Scientist: The target is the LexA repressor DNA-binding domain-containing protein from a Candidatus Saccharibacteria bacterium.

Target sequence: MRERTTKKQQELLQYISEFLNEHNYAPSYREIMVALGYKSVSTVAVHVDGLISKGYLTKSDKSARSIRMAMEATGDNGHIAWLRTEITRRETAGASEEDLVTLRKAMELLEKQ

Starting minibinder: SEEEADRRFAREADRALEEAGGGSPYPVVARLLRYMAVFGSGLRAFEEFLRRNIRSERDREIFLGAARIIIRDARRAAQ

This is the structural model for those sequences.
Amino acid sequence: MRERTTKKQQELLQYISEFLNEHNYAPSYREIMVALGYKSVSTVAVHVDGLISKGYLTKSDKSARSIRMAMEATGDNGHIAWLRTEITRRETAGASEEDLVTLRKAMELLEKQ
Amino acid sequence: SEEEADRRFAREADRALEEAGGGSPYPVVARLLRYMAVFGSGLRAFEEFLRRNIRSERDREIFLGAARIIIRDARRAAQ
Repeated sequence: MRERTTKKQQELLQYISEFLNEHNYAPSYREIMVALGYKSVSTVAVHVDGLISKGYLTKSDKSARSIRMAMEATGDNGHIAWLRTEITRRETAGASEEDLVTLRKAMELLEKQ
Repeated sequence: SEEEADRRFAREADRALEEAGGGSPYPVVARLLRYMAVFGSGLRAFEEFLRRNIRSERDREIFLGAARIIIRDARRAAQ
């Protein structure tokens, strides 16, 4: 099950996303540390590893430069599959029927295309 | 800020439309819903995207409703 991100992790994701949009390669751990005010490169690495384990980031080698947004590696069908899984997770978690109906309608519209 | 988040969302939406190459905007909606689930923001810019790209008022209302649920829950989890 994919865990939700903390506020600090959302800031990290946002920084990495913006950097990737501008440079076509990911920021180094040192660049992240300086930009976001982390105390050490080791702390940055722990947070990045956490985001990888939660499925928000991928990394193709040991270099921070290989970090990519997991959602960017997904084709259109992958985003629809993500929504299907998200609805199931919410059902299991006891989401209201009103919310589930709305989400299912959205998924149905997207599947027809 | 909310304005900054809206600008970032708008950039993501523009990039997604460009990658779609003039095809249907509906697959882009799926991508943007996922974006909002990840970042917990961009609702105003998403509503604008829907007005510009989704002709059906009913479909826009359904997608906007889904986005509100997703953002509400993403923000709760971040706290």

Colleague: All structures and binding effects here are model predictions, so experiments could show something different.

Scientist: Binder Ile62, in helix 4, rests against target Lys105, Ala106 and Leu109. Would dropping I62V from the panel mean missing a better binder?

Colleague: No, predicted binding is about the same. Valine reaches the same partners, so the extra carbon seems dispensable. The starting design remains the incumbent.

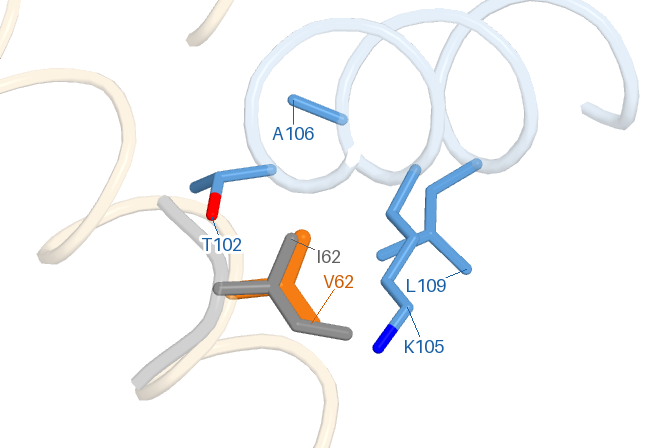
I62V by target Lys105, Ala106 and Leu109, with the old side chain gray, the new one orange and target residues blue. In every panel, a dashed line is a polar contact in that particular model; the description keeps to bonds found in a majority of the models.

Scientist: Binder Ile70 touches target Leu103. How does I70F alter the interaction?

Colleague: The modelled strength is essentially unaltered. The ring adds target Trp82, Leu83, Glu86 and Arg90 to its neighbors, but the broader contact brings no evident benefit.

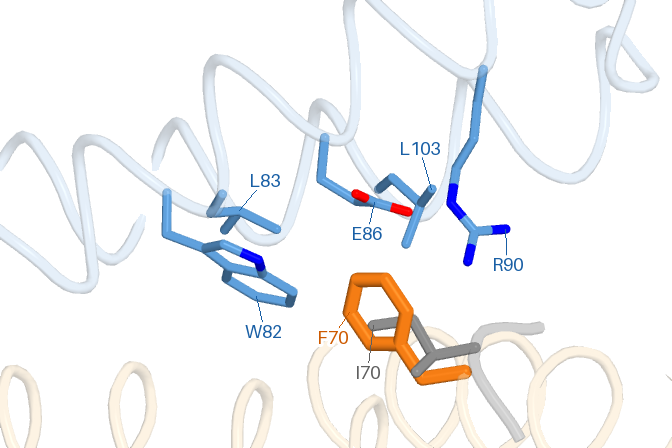
I70F with target Trp82, Leu83, Glu86, Arg90 and Leu103.

Scientist: Binder Pro27, in helix 2, lies against target Asp76. Does P27N weaken the interaction?

Colleague: No, it is predicted to be essentially unaffected. Asparagine only grazes target Asp76 and Gln113, suggesting that the proline contact contributes little.

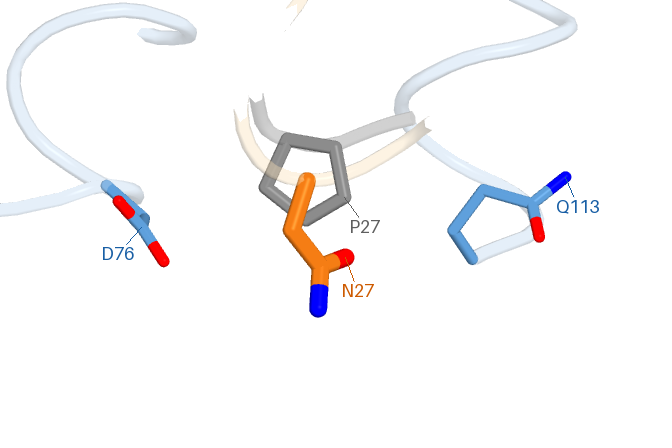
P27N near target Asp76 and Gln113.

Scientist: Binder Arg8, in helix 1, touches target Gln14 and forms a salt bridge with Glu18. Does R8K make a better binder?

Colleague: No, it's no different in the predictions. Lysine loses target Gln14 but keeps the bridge, so either positive side chain appears adequate.

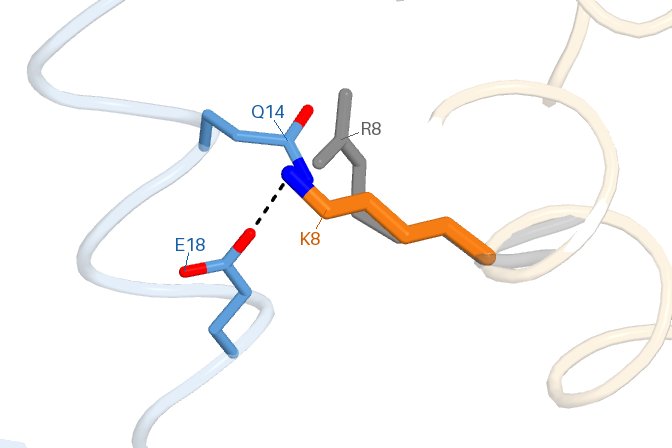
R8K with target Gln14 and Glu18.

Scientist: Binder Asp73, in a loop, pairs with target Arg90. Does the D73E variant hold on more tightly?

Colleague: Seemingly not; its modelled grip stays similar. The longer acid bridges to both target Arg89 and Arg90 but also approaches Glu86, where repulsion may cancel the gain.

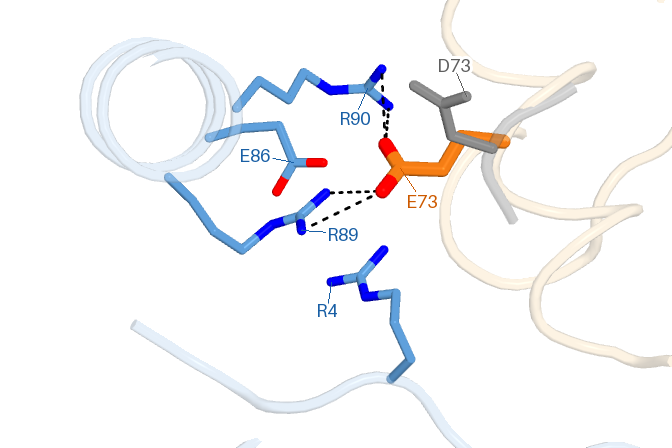
D73E with target Glu86, Arg89 and Arg90.

Scientist: Binder Glu12, in helix 1, sits near another negative charge, target Glu72. Does the E12L variant lose affinity?

Colleague: No, predicted affinity is preserved. Leucine removes the charge and hardly meets target Glu72, so any repulsion there was probably mild.

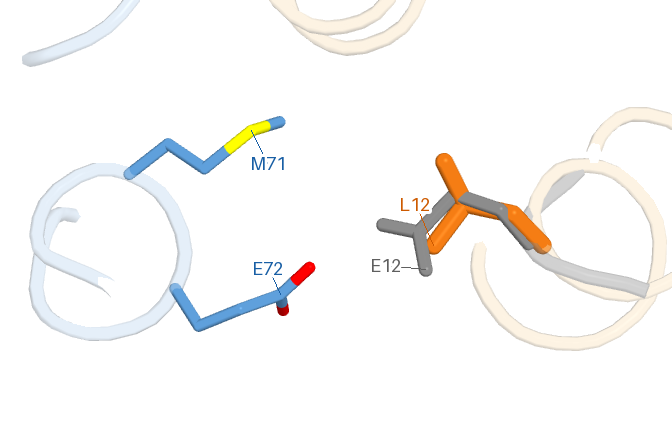
E12L near target Met71 and Glu72.

Scientist: Binder Val38, in helix 2, contacts target Tyr56. If I skip V38L, do I miss a better binder?

Colleague: Yes, keep it; it is predicted to bind better and becomes the incumbent. Leucine retains target Tyr56 and extends to Leu13, probably filling hydrophobic space that valine is too short to occupy.

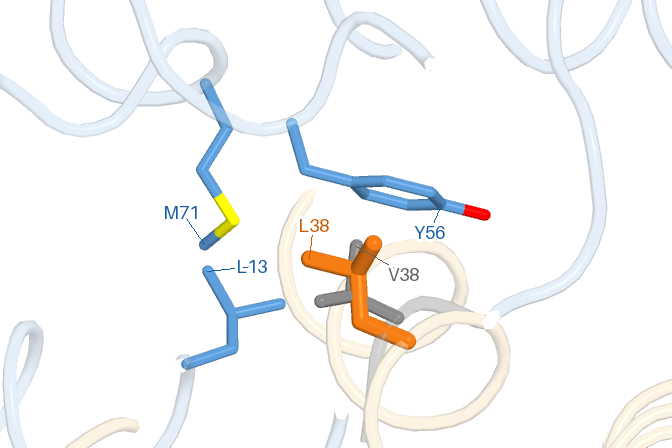
V38L with target Leu13, Tyr56 and Met71.

Scientist: Binder Ser24, in a loop, just brushes target Gln113. What does S24Y do to the interaction?

Colleague: It leaves computed binding about level. Tyrosine leans on target Gln113 and hydrogen-bonds to it, but that residue ends the chain and may be too mobile to anchor anything.

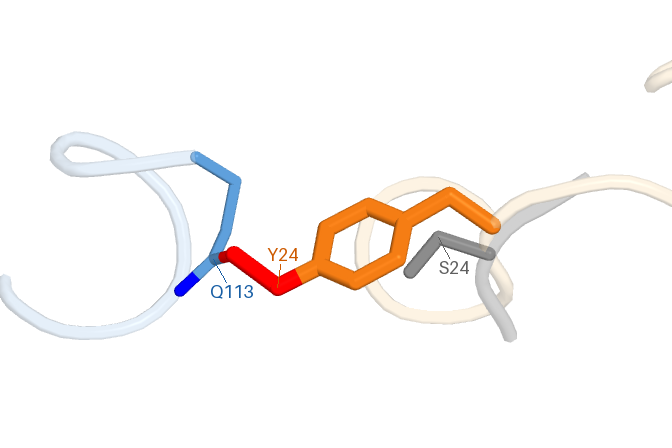
S24Y beside target Gln113.

Scientist: Binder Ala37 sits against target Trp82. Does A37R weaken binding?

Colleague: No, the prediction hardly moves. Arginine keeps that contact and forms a salt bridge with target Glu86, yet comes near the positive Arg89. Those effects may offset each other.

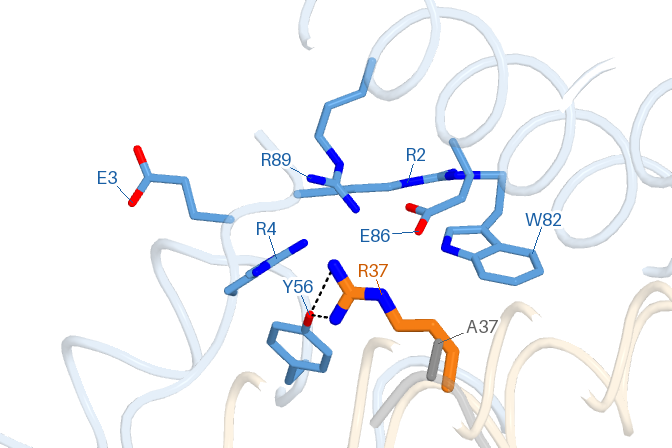
A37R with target Trp82, Glu86 and Arg89.

Scientist: Binder Arg34 lies along target Met71 and Trp82, and hydrogen-bonds to Thr74 and His79. Is R34E an improvement?

Colleague: No, it makes a worse predicted binder, so Arg34 stays. Glutamate keeps target Met71, Trp82 and His79, and even gains a salt bridge with Arg2, but loses the Thr74 bond. Arginine's reach and hydrogen-bond donors may matter more than the new charge pair.

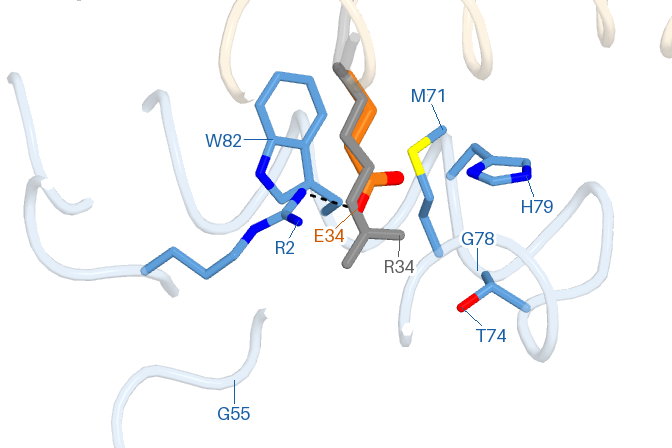
R34E with target Arg2, Met71, Thr74, His79 and Trp82.

Scientist: Binder Leu33 makes only glancing contact with target Trp82, Leu83 and Leu110. Does L33Y tighten the hold?

Colleague: Apparently not; the computed hold is similar. Tyrosine settles against target Leu83, Ala106 and Leu110, while binder Ala30 loses Leu110, so it may just trade one contact for another.

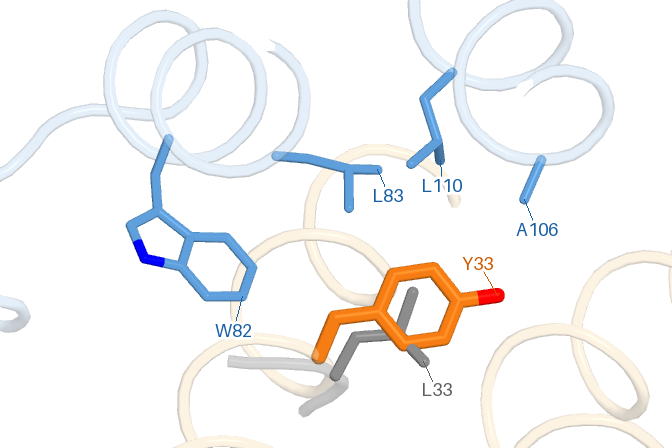
L33Y with target Trp82, Leu83, Ala106 and Leu110.

Scientist: Take R8E+R15Y+R31H+F39N. Binder Arg8 meets target Gln14 and Glu18, Arg15 bonds to Asn21 and Glu72, Arg31 touches His79, and Phe39 covers Leu13 and Gln14. Does this variant lose affinity?

Colleague: No, predicted affinity holds, although the binder repositions. Its Glu8 and Asn39 have no lasting partners, Tyr15 skims target Thr58 and Lys59, and His31 meets target Met71. The contacts don't explain why these losses are tolerated, and no mutation can be judged separately. The V38L variant remains the incumbent.

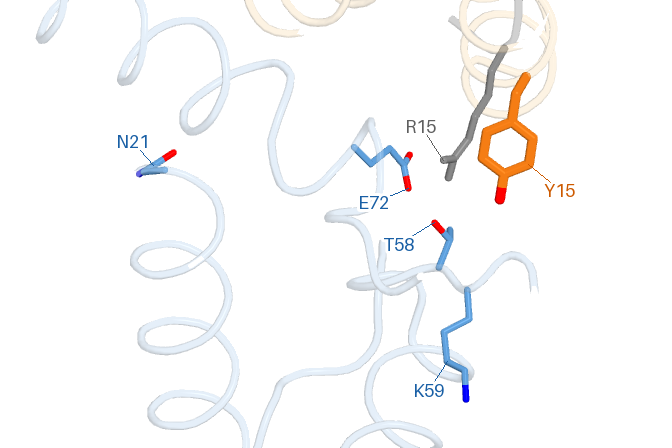
R15Y, one of the combined mutations, with target Asn21, Thr58, Lys59 and Glu72.

Scientist: In the incumbent, binder Glu12 only grazes target Asn21 and Met71. I'm tempted to drop E12D. Would I be passing up stronger binding?

Colleague: No, it is expected to bind about the same. Aspartate sits near the negative target Glu72, again suggesting little penalty for an acid here.

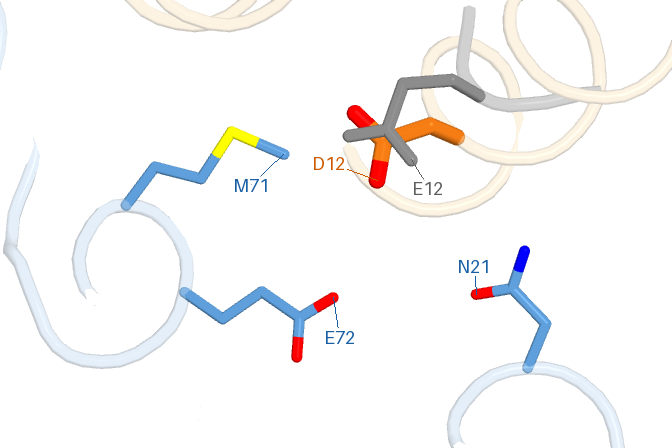
E12D with target Asn21, Met71 and Glu72.

Scientist: Now E12Y+P27F+L38M+A74P. Binder Glu12 has those same faint contacts, Pro27 touches target Asp76, Leu38 meets Leu13 and Tyr56, and Ala74, in a loop, brushes Gln10. How does the interaction change?

Colleague: It is enhanced in the model, and this variant becomes the incumbent. Binder Tyr12 hydrogen-bonds to target Glu72, and Phe27 spans target Asp76 and Gln113. Binder Met38 adds target Met69 and Met71, plus a backbone hydrogen bond with Gln10, while Pro74 has one with target Arg4. Binder Arg31 also gains a salt bridge to target Glu72. Better engagement of that acid may help, but no single mutation can take the credit.

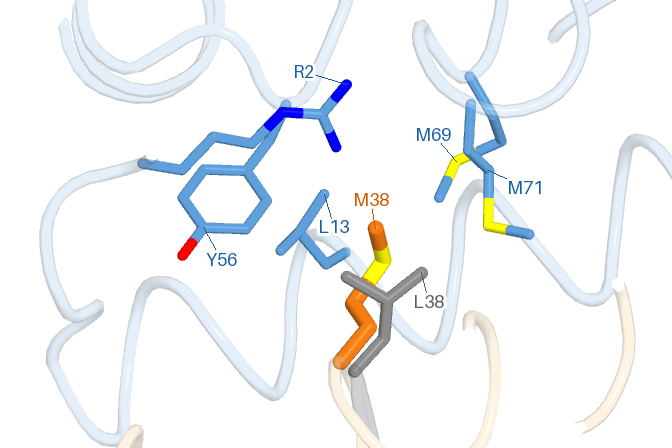
L38M, one of the combined mutations, with target Leu13, Tyr56, Met69 and Met71.

Scientist: Binder Asp59, in helix 4, touches target Leu109. Does D59N weaken the interaction?

Colleague: No, modelled binding is essentially unchanged. Asparagine keeps the contact, and a leucine partner is unlikely to need the charge.

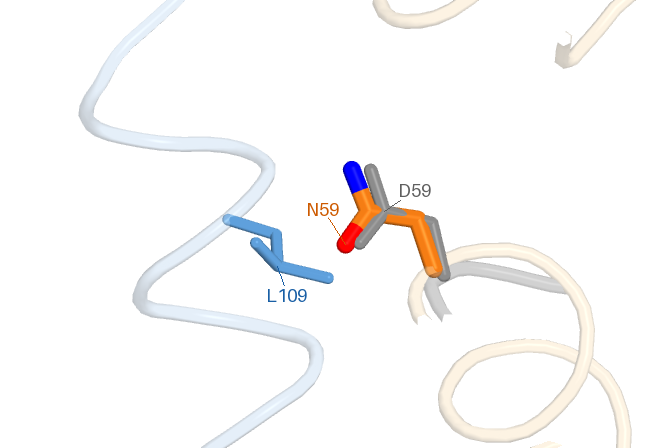
D59N beside target Leu109.

Scientist: Binder Met38 now contacts target Leu13, Tyr56, Met69 and Met71. Does M38L make a better binder?

Colleague: Yes, by prediction it does. It becomes the incumbent, retaining Tyr12, Phe27 and Pro74. Leucine gives up both target methionines but keeps Leu13, Tyr56 and the Gln10 backbone bond, while binder Arg34 gains a hydrogen bond to the backbone of target Met71. Leucine may fit more snugly and lose less flexibility on binding. The earlier combination thus seems to have gained despite its methionine.

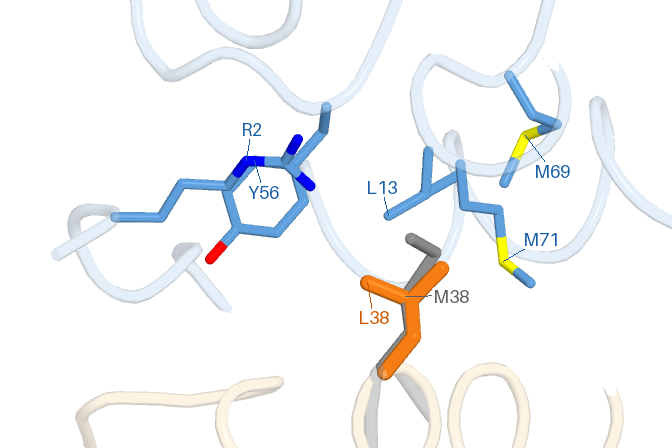
M38L with target Leu13, Tyr56, Met69 and Met71.

Scientist: Binder Phe39 lies over target Leu13, Gln14 and Ser17. Does the F39H variant grip more tightly?

Colleague: Seemingly not; its predicted grip loosens, so Phe39 stays. Histidine finds no stable partner, the binder moves, and its Arg8 and Arg11 lose target Glu18. The nonpolar ring probably helps hold this arrangement. F39N also came with detachment and movement, though no predicted loss; its accompanying mutations may have compensated.

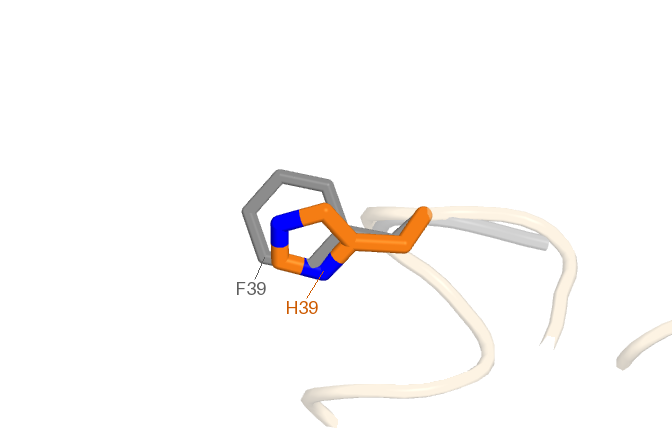
F39H, with the old binder overlaid on the new pose and no target residue near enough to draw.

Scientist: Binder Ile70 touches target Leu103 and has a backbone hydrogen bond with Arg90. Does the I70L variant lose affinity?

Colleague: No, computed affinity is maintained. Leucine keeps target Leu103 and adds Trp82, but loses that bond. As with phenylalanine, the site seems tolerant of different hydrophobic shapes.

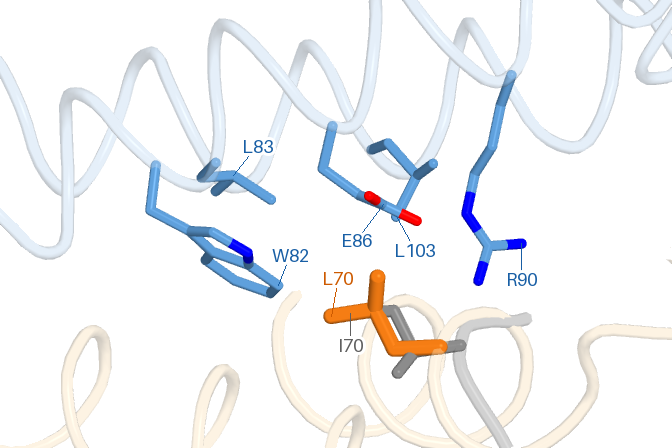
I70L with target Trp82, Arg90 and Leu103.

Scientist: Which design comes out best overall?

Colleague: The incumbent carrying E12Y+P27F+V38L+A74P relative to the start. It is predicted to bind far better than the starting design, and its modelled interface is confident.

Its sequence is: SEEEADRRFARYADRALEEAGGGSPYFVVARLLRYMALFGSGLRAFEEFLRRNIRSERDREIFLGAARIIIRDPRRAAQ

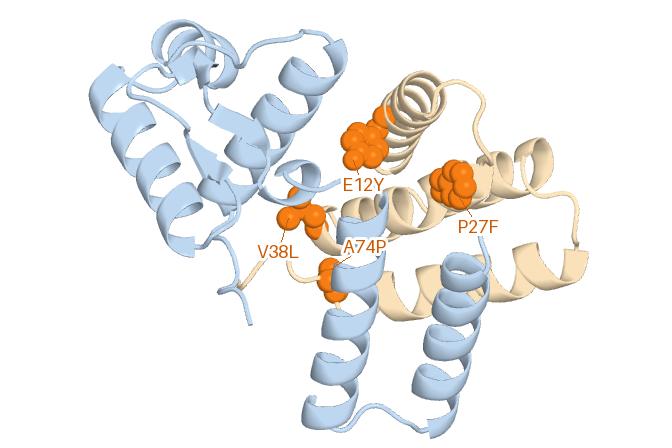
The final complex, with the target pale blue, the binder pale orange and side chains that differ from the start as orange spheres.

Scientist: So what does this target want from a binder?

Colleague: The clearest preferences lie in binder helix 2. The predictions favor leucine at 38, over valine or methionine, against target Leu13 and Tyr56. They favor phenylalanine at 39 over target Leu13 and Gln14, and arginine at 34 among target Met71, His79 and Trp82. Tyr12, Phe27 and Pro74 are favored as a group, with their individual roles unresolved.

Binder helix 4 supplies a hydrophobic face: Ile62, Phe63, Ile69 and Ile70 cover the target stretch from Asp99 to Leu110, with latitude at 62 and 70. Around the edges, binder Arg11, Arg31, Arg72 and Asp73 pair with target Glu18, Glu72, Asp99 and Arg89 respectively, though none was shown to be essential.

The predictions argue against glutamate at binder position 34 and histidine at 39. They also discourage adding bulk or salt bridges simply to make more contacts, since side-chain fit appears to matter more.